Student: The target is a Sulfurtransferase TusA family protein from an Anaerolineales bacterium.
Target sequence: MTNTPKPDQTIDLTGLRCPNLVIAIIAALRPMRHPQILQVIANDLTAPSNVSAWARQSGHALLEMYEENGRFIFYLQRAQHVSAASPSFNQQEAL
Starting design, an antibody Fv given as heavy then light chain, each numbered sequentially: VH: EVQLQQSGPVLVKPGASVKISCKASGYDSDIGAFHWVRQSNGKSLEWIGRIYVVSGRTSYKHNFKDKASLTVDKSSSTAYMELHSLTSEDSAVYYCARLGFYYWGQGTTLTVSS VL: QAVVTQESALTTSPGETVTLTCRSSTGAVTTDHYANWVQEKPDHLFTGLIAGTTNRHPGVPARFSGSLIGDKAALTITGAQTEDEAIYFCALESSGLWVFGGGTKLTVL

Modelled complex:
């Protein structure tokens, strides 16, 4: 297991489905600061697509996803600054 | 949506090596794992192994450890499987898969003729 | 080294319920085997249906369900349709390695 990012926080969202999964990720990232890393554990089969799309749109970096023991394990790096110029983006697309 | 495009069919002689490619595109093409599976005689499936895109970490079914070598080019989201010391028993259709076994490539037919 | 066994062939009719099973040579199939079900349609068209024993992939019709029945993993098609004629494979994970069953050819007449 080389090159696995060390997380600053870990949340286990097993059993949670989108959109509530992404909502929980947003809440967990809010108090964090760049370059901190959030590890997210999930088993929603839509999570790889939804989390990847959300990360691209929100500006947070999705560093890696592992598939272990029937789960997806995401490593998300908090963006330096999510643009305040697009508050509707943060409210609608981050959900 | 994920799309997996594999390299074309290959005809080789026994003892050769070949390299099969699988290019991923879509939201999750630059993370996660590629799985490799072969289908012999048009029915049976054998899991060969898996490689993670970012770390390059691999796992192989025991009978494929000396047969297959998995690599990945992260920048192009392309996985490669090299097959060594081929025999007629290796003639099969080889598939890549992503998100476990949800998305599959179109397959690469390998024919090893003596 | 586990051997995963499926019915070689099953026949059903449109509207009927059919159940395919997946057995392991090493003992009971549990949720820790993370059973996957994969459909092969003609011209090598493969699609995942079920992962983690019960979890249906997005876009898979609700008539497909996964479960454990006794010591086996099961794929149930409730109200089979003619388009469900296909080969169905199960895969079980053990010790970080996957093993596929031999596949069940489902005929819908």
């Amino acid at each position: 297991m080389t090159n696995t990012p060390k997380p600053d926080q870990t949340i286990d969202l097993t059993g949670l489905r989108c959109p509530n999964l992404v909502i929980a990720i947003i809440a967990a990232l809010r108090p964090m600061r760049h370059p901190q890393i959030l590890q997210v554990i999930a088993n929603d089969l839509t999570a790889p697509s939804n989390v990847s799309a959300w990360a691209r749109q929100s500006g947070h970096a999705l560093l890696e996803m592992y598939e272990e023991n029937g789960r997806f394990i995401f490593y998300l790096q908090r963006a330096q600054h999510v643009s305040a110029a697009s508050p509707s983006f943060n409210q609608q697309e981050a959900l | 949506e994920v799309q997996l495009q594999q390299s074309g069919p290959v005809l080789v002689k026994p003892g050769a090596s070949v390299k099969i490619s699988c290019k991923a595109s879509g939201y999750d093409s630059d993370i996660g794992a590629f799985h490799w599976v072969r289908q012999s005689n048009g029915k049976s499936l054998e899991w060969i192994g898996r490689i993670y895109v970012v770390s390059g970490r691999t796992s192989y079914k025991h009978n494929f450890k000396d047969k297959a070598s998995l690599t990945v080019d992260k920048s192009s989201s392309t996985a490669y499987m090299e097959l060594h010391s081929l025999t007629s028993e290796d003639s099969a259709v080889y598939y890549c898969a992503r998100l476990g076994f949800y998305y599959w490539g179109q397959g690469t037919t390998l024919t090893v003729s003596s | 080294q586990a051997v995963v066994t499926q019915e070689s062939a099953l026949t059903t009719s449109p509207g009927e319920t059919v159940t395919l099973t997946c057995r392991s040579s090493t003992g009971a199939v549990t949720t820790d085997h993370y059973a996957n079900w994969v459909q092969e349609k003609p011209d090598h068209l493969f699609t995942g249906l079920i992962a983690g024993t019960t979890n249906r992939h997005p876009g898979v019709p609700a008539r497909f369900s996964g479960s454990l029945i006794g010591d086996k993993a099961a794929l149930t098609i409730t109200g089979a349709q003619t388009e469900d004629e296909a080969i169905y494979f199960c895969a079980l994970e053990s010790s970080g390695l996957w093993v596929f069953g031999g596949g069940t050819k489902l005929t819908v007449l």
Everything said here about structure and binding is a likely but unverified prediction from a structural model, not a measurement.

Student: Trial 1 makes the light-chain mutation H57R, in CDR-L2. How does swapping histidine for arginine turn out?

Tutor: Predicted affinity falls sharply, so the starting design remains the running best. In that design, light His57 rests against the target's Leu45. With arginine there, the model no longer places the side chain with any confidence. A likely reason is that Leu45 is apolar and offers nothing to pair with arginine's full positive charge.

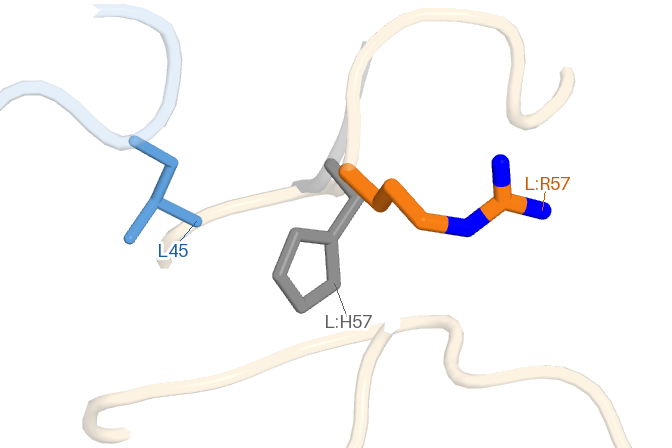
Light H57R laid onto the earlier design's pose, with the old side chain in gray, the new one in orange and the target's Leu45 in blue. Dashes in these pictures mark polar contacts in a single prediction; the text goes by what most predictions agree on, which may be fewer bonds.

Student: Trial 2 is the heavy-chain mutation G32Y, in CDR-H1. Does a large aromatic ring help there?

Tutor: No, the variant is predicted to bind much worse, and it is dropped. Heavy Gly32 has only slight contact with the target's Glu64, Met65 and Glu67. The tyrosine that replaces it has no reliable position in the model. Size is the probable problem: glycine has no side chain, and a bulky ring may not fit where the chains already sit close.

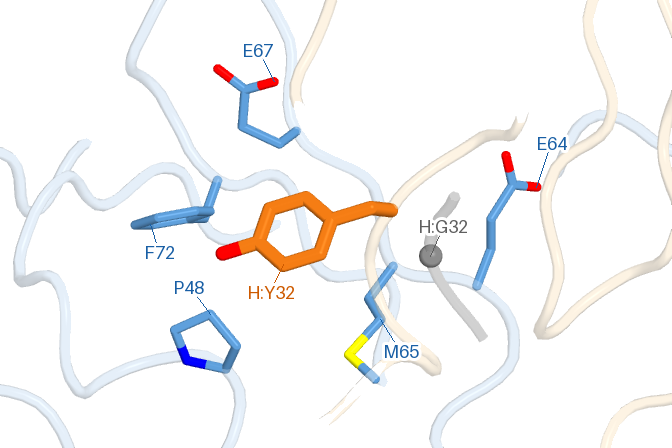
Heavy G32Y, drawn with the target's Pro48, Glu64, Met65, Glu67 and Phe72.

Student: Trial 3 also brings in a tyrosine, this time on the light chain: S94Y, in CDR-L3. What happens?

Tutor: Predicted affinity hardly moves, and the running best stays in place. Light Ser94 has no lasting contact with the target, and neither does Tyr94. The model does show heavy Asp28 settling against the target's Pro48, but that comes with no predicted gain. A side chain that doesn't reach the target probably has little to offer directly, whatever its size.

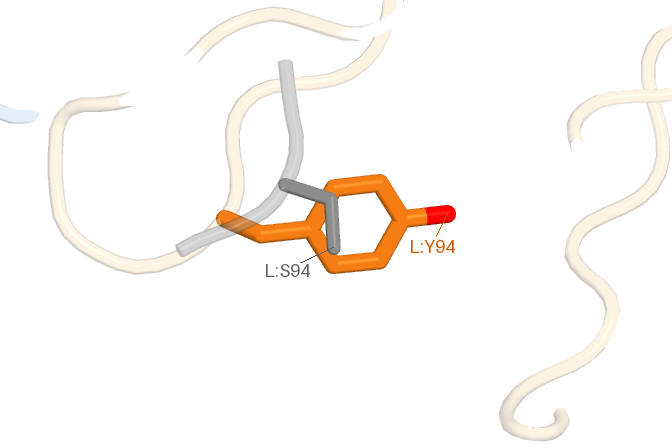
Light S94Y, with no target residue close enough to be drawn.

Student: Trial 4 is heavy L99G, in CDR-H3, which removes a whole side chain. How much does that matter?

Tutor: It is predicted to bind worse, so leucine stays. Heavy Leu99 lies against the target's Pro48, one apolar surface on another. Glycine has nothing to put in that place, and the model is unsure where the residue sits. The loss of apolar contact is the simplest explanation.

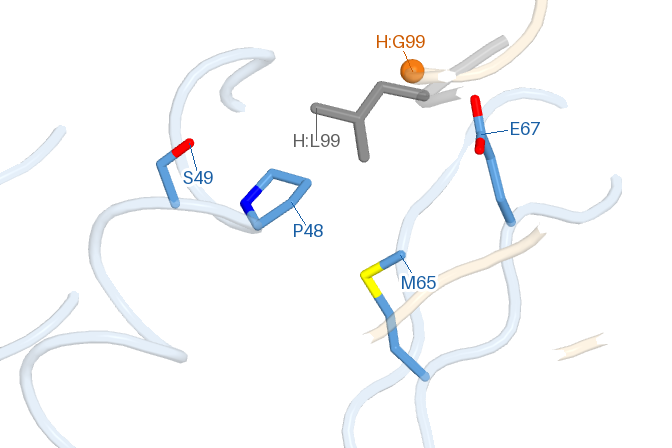
Heavy L99G, drawn with the target's Pro48, Ser49, Met65 and Glu67.

Student: Trial 5 is heavy D30F, in CDR-H1, an acidic residue exchanged for an aromatic one. What does the model say?

Tutor: Predicted affinity is about level, and the mutation isn't kept. That may be surprising, because heavy Asp30 forms a salt bridge with the target's Arg56, and Phe30 makes no lasting contact at all. Phenylalanine carries no charge, so it can't replace that bridge. The inference is that the salt bridge adds little overall, perhaps because both charges lose water when they pair.

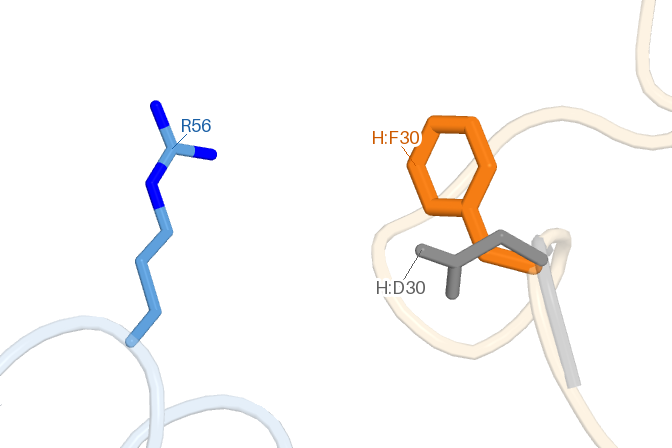
Heavy D30F, drawn with the target's Arg56.

Student: Trial 6 is heavy D28G, also in CDR-H1. What does losing this acidic side chain do?

Tutor: Very little: the variant is predicted to bind about as well as the running best, which is unchanged. Heavy Asp28 only grazes the target's Pro48, Ser52 and Arg56, and Gly28 keeps just a faint contact with Ser52. Meanwhile, heavy Arg57 comes to rest on the target's Tyr66. With so little contact to begin with, the side chain probably has little to lose.

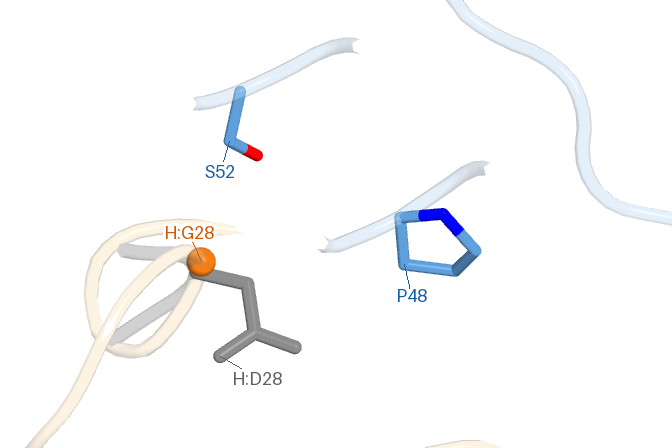
Heavy D28G, drawn with the target's Pro48 and Ser52.

Student: Trial 7 is heavy S55T, in CDR-H2, a small change that adds one methyl group. Is it noticeable?

Tutor: There is no clear shift in predicted affinity, and serine stays. Heavy Ser55 lies at the edge of the target's Thr2 and Tyr66; Thr55 has equally light contact with Glu64 and Tyr66. Heavy Asp28 also moves onto the target's Pro48. Serine and threonine are both small and polar, which fits so small an effect.

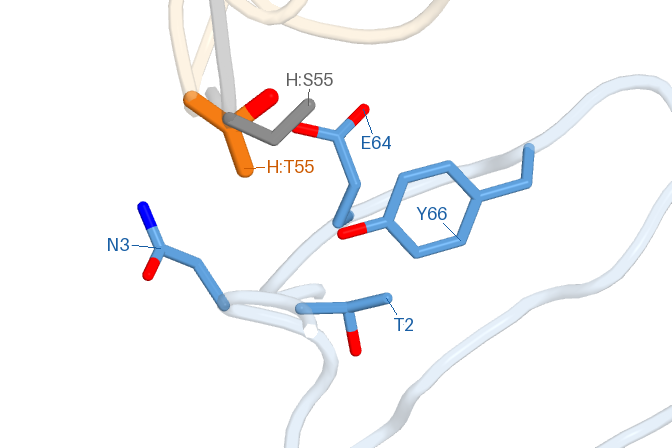
Heavy S55T, drawn with the target's Thr2, Asn3, Glu64 and Tyr66.

Student: Trial 8 is heavy G26R, in CDR-H1. Can a long, charged side chain find a partner from there?

Tutor: It finds one, yet predicted affinity stays about the same and the mutation isn't carried forward. Heavy Gly26 has no lasting contact with the target, whereas Arg26 hydrogen-bonds to the target's Ser49, as does heavy Asp28 in this model. These polar groups may simply be trading bonds with water for bonds with serine, leaving little net gain.

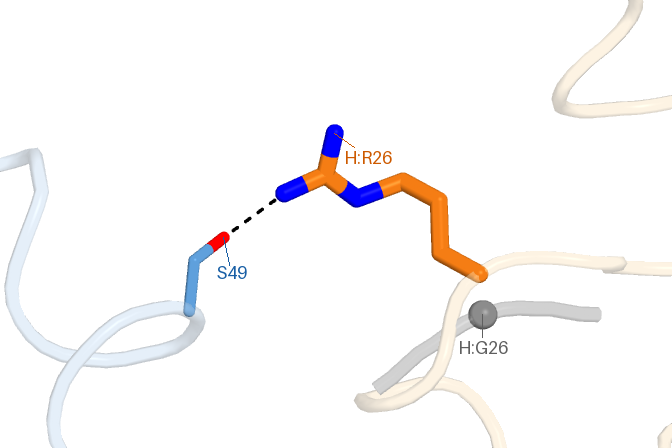
Heavy G26R, drawn with the target's Ser49.

Student: Trial 9 is heavy Y52G, in CDR-H2, which strips a tyrosine down to glycine. What is the effect?

Tutor: A large drop in predicted affinity, so Tyr52 is retained. Its side chain does two jobs in the running best: it lies against the target's Tyr66 and hydrogen-bonds to the backbone of the target's Glu67. Glycine can do neither with a side chain it doesn't have, and the model can't place the residue confidently.

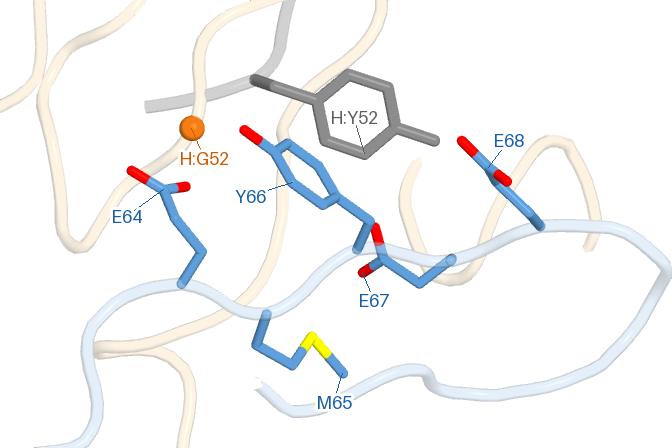
Heavy Y52G, drawn with the target's Glu64, Met65, Tyr66, Glu67 and Glu68.

Student: Trial 10 is heavy Y27M, in CDR-H1. Does losing the aromatic ring matter here?

Tutor: Not by this prediction, which puts the two designs about even; the running best stands. Heavy Tyr27 leans on the target's Ala53 and Arg56. Met27 still covers Ala53, and its backbone now hydrogen-bonds to Arg56. Methionine is also large and largely apolar, so it probably makes a fair substitute.

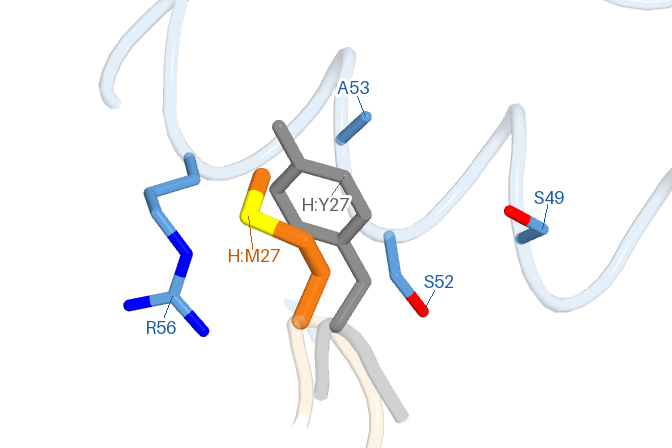
Heavy Y27M, drawn with the target's Ser49, Ser52, Ala53 and Arg56.

Student: Trial 11 returns to heavy position 52 with Y52F, which keeps the ring but removes the hydroxyl. Is the ring enough?

Tutor: Apparently not: the variant is predicted to bind worse, though the drop isn't as severe as with glycine. Phenylalanine has no polar group to hydrogen-bond to the backbone of the target's Glu67, and its placement in the model is uncertain. Taken with Y52G, this suggests that the hydroxyl matters and that the ring alone can't make up for it. Tyrosine stays.

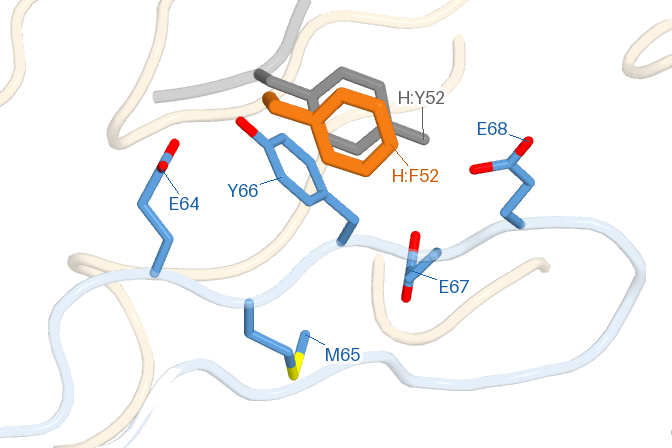
Heavy Y52F, drawn with the target's Glu64, Met65, Tyr66, Glu67 and Glu68.

Student: Trial 12 is heavy D28N, at a position already tried as glycine. What does a neutral side chain of similar size do?

Tutor: Predicted affinity again stays roughly where it was, and the mutation isn't adopted. Asp28 has only slight contacts, while the side chain of Asn28 hydrogen-bonds to the target's Ser52 and to the backbone of its Pro48. Those bonds bring no predicted benefit, possibly because they replace bonds to water. Since glycine also leaves the prediction level, this position looks tolerant.

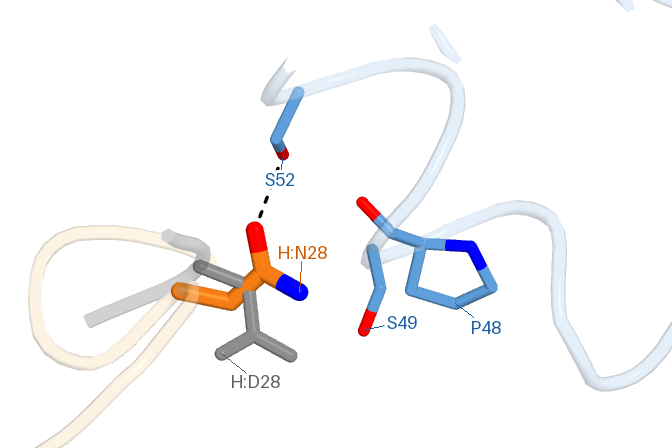
Heavy D28N, drawn with the target's Pro48, Ser49 and Ser52.

Student: Trial 13 is light W98Y, in CDR-L3, one aromatic residue for another. What changes?

Tutor: Predicted affinity rises by a large margin, and light W98Y becomes part of the running best. Neither Trp98 nor Tyr98 has a lasting contact with the target, so the contacts don't explain the gain. Any effect would have to be indirect, and the model's contacts don't show what it is.

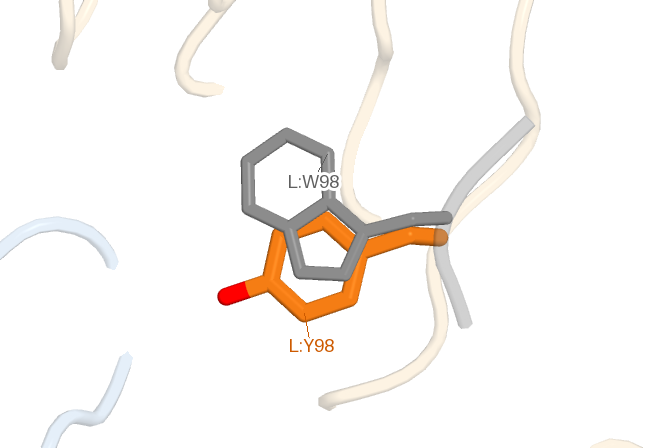
Light W98Y, with no target residue close enough to be drawn.

Student: Trial 14 builds on that design with heavy I31R, in CDR-H1. How does arginine do in place of isoleucine?

Tutor: It is predicted to bind worse, so Ile31 stays and the running best still carries only light W98Y. Heavy Ile31 nestles against the target's Leu62, Glu64 and Met65. Arg31 keeps its contact with Leu62 and hydrogen-bonds to that residue's backbone, but loses the other two. A charged side chain probably suits the apolar Leu62 and Met65 less well, and the new bond doesn't compensate.

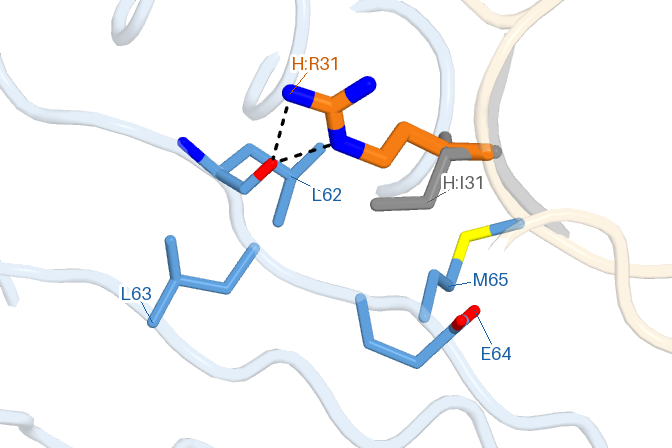
Heavy I31R, drawn with the target's Leu62, Leu63, Glu64 and Met65.

Student: Trial 15 is heavy G100L, in CDR-H3, again starting from the design with light W98Y. What does adding a side chain do here?

Tutor: The variant is predicted to bind far better, and it becomes the new running best. The backbone of heavy Gly100 hydrogen-bonds to the target's Glu67, and Leu100 keeps that bond. Its side chain also covers parts of the target's Glu67, Gly70 and Phe72. Elsewhere, heavy Leu99 now reaches Phe72, heavy Ala33 meets Glu67, and light Asn55 hydrogen-bonds to the backbone of the target's Asn43. The likeliest reason for the gain is the added apolar contact, especially with Phe72.

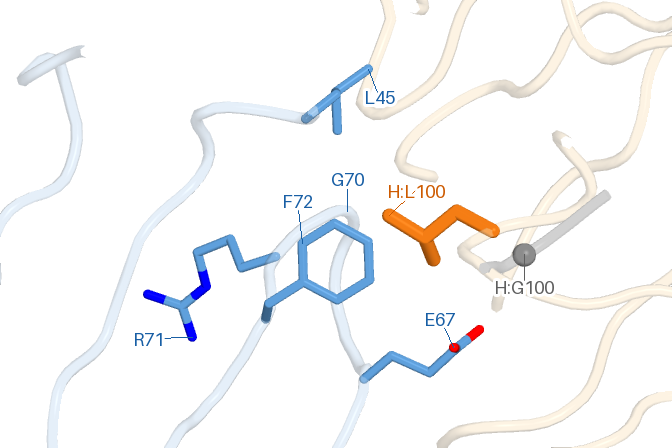
Heavy G100L, drawn with the target's Leu45, Glu67, Gly70, Arg71 and Phe72.

Student: Which design is the overall best, then?

Tutor: The one carrying both light W98Y and heavy G100L. It is predicted to bind far better than the starting design, and the model is confident of its interface.
Final design, heavy then light chain: VH: EVQLQQSGPVLVKPGASVKISCKASGYDSDIGAFHWVRQSNGKSLEWIGRIYVVSGRTSYKHNFKDKASLTVDKSSSTAYMELHSLTSEDSAVYYCARLLFYYWGQGTTLTVSS VL: QAVVTQESALTTSPGETVTLTCRSSTGAVTTDHYANWVQEKPDHLFTGLIAGTTNRHPGVPARFSGSLIGDKAALTITGAQTEDEAIYFCALESSGLYVFGGGTKLTVL

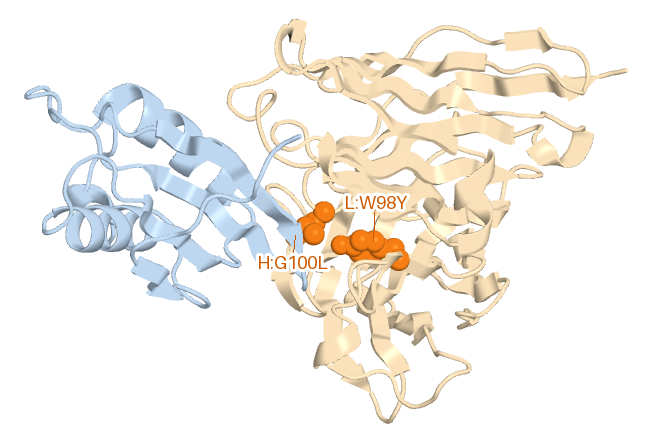
The whole final complex, with the target in pale blue, the binder in pale orange and the side chains that differ from the start as orange spheres.

Student: What does this target want from a binder?

Tutor: The predictions favor apolar side chains in the middle of the heavy chain's surface. Leucine at heavy 99 meets the target's Pro48 and Phe72, leucine at heavy 100 adds cover over Phe72, and isoleucine at heavy 31 suits Leu62 and Met65. Glycine at 99 and arginine at 31 are both predicted to cost affinity.

Heavy 52 calls for tyrosine, with its ring against the target's Tyr66 and its hydroxyl available for the backbone of Glu67. Neither phenylalanine nor glycine is an adequate replacement. Heavy 32 is best left as glycine, since tyrosine there is predicted to do great harm.

On the light chain, His57 belongs with Ala51, Asn55 and Pro58 in a patch around the target's Leu45. Arginine at 57 is the change to avoid; the other three are untested, as are heavy His35 and Val54, which contact Glu67 and Glu64. Tyrosine is favored over tryptophan at light 98, for reasons the contacts don't reveal.

The mutations tried at heavy 26, 27, 28, 30 and 55 and at light 94 leave predicted affinity about level. Several of them gain or lose polar contacts, including the salt bridge to Arg56. So an extra hydrogen bond or charge pair at this edge is a weak reason to expect better binding; filling a gap beside an apolar target residue looks more promising.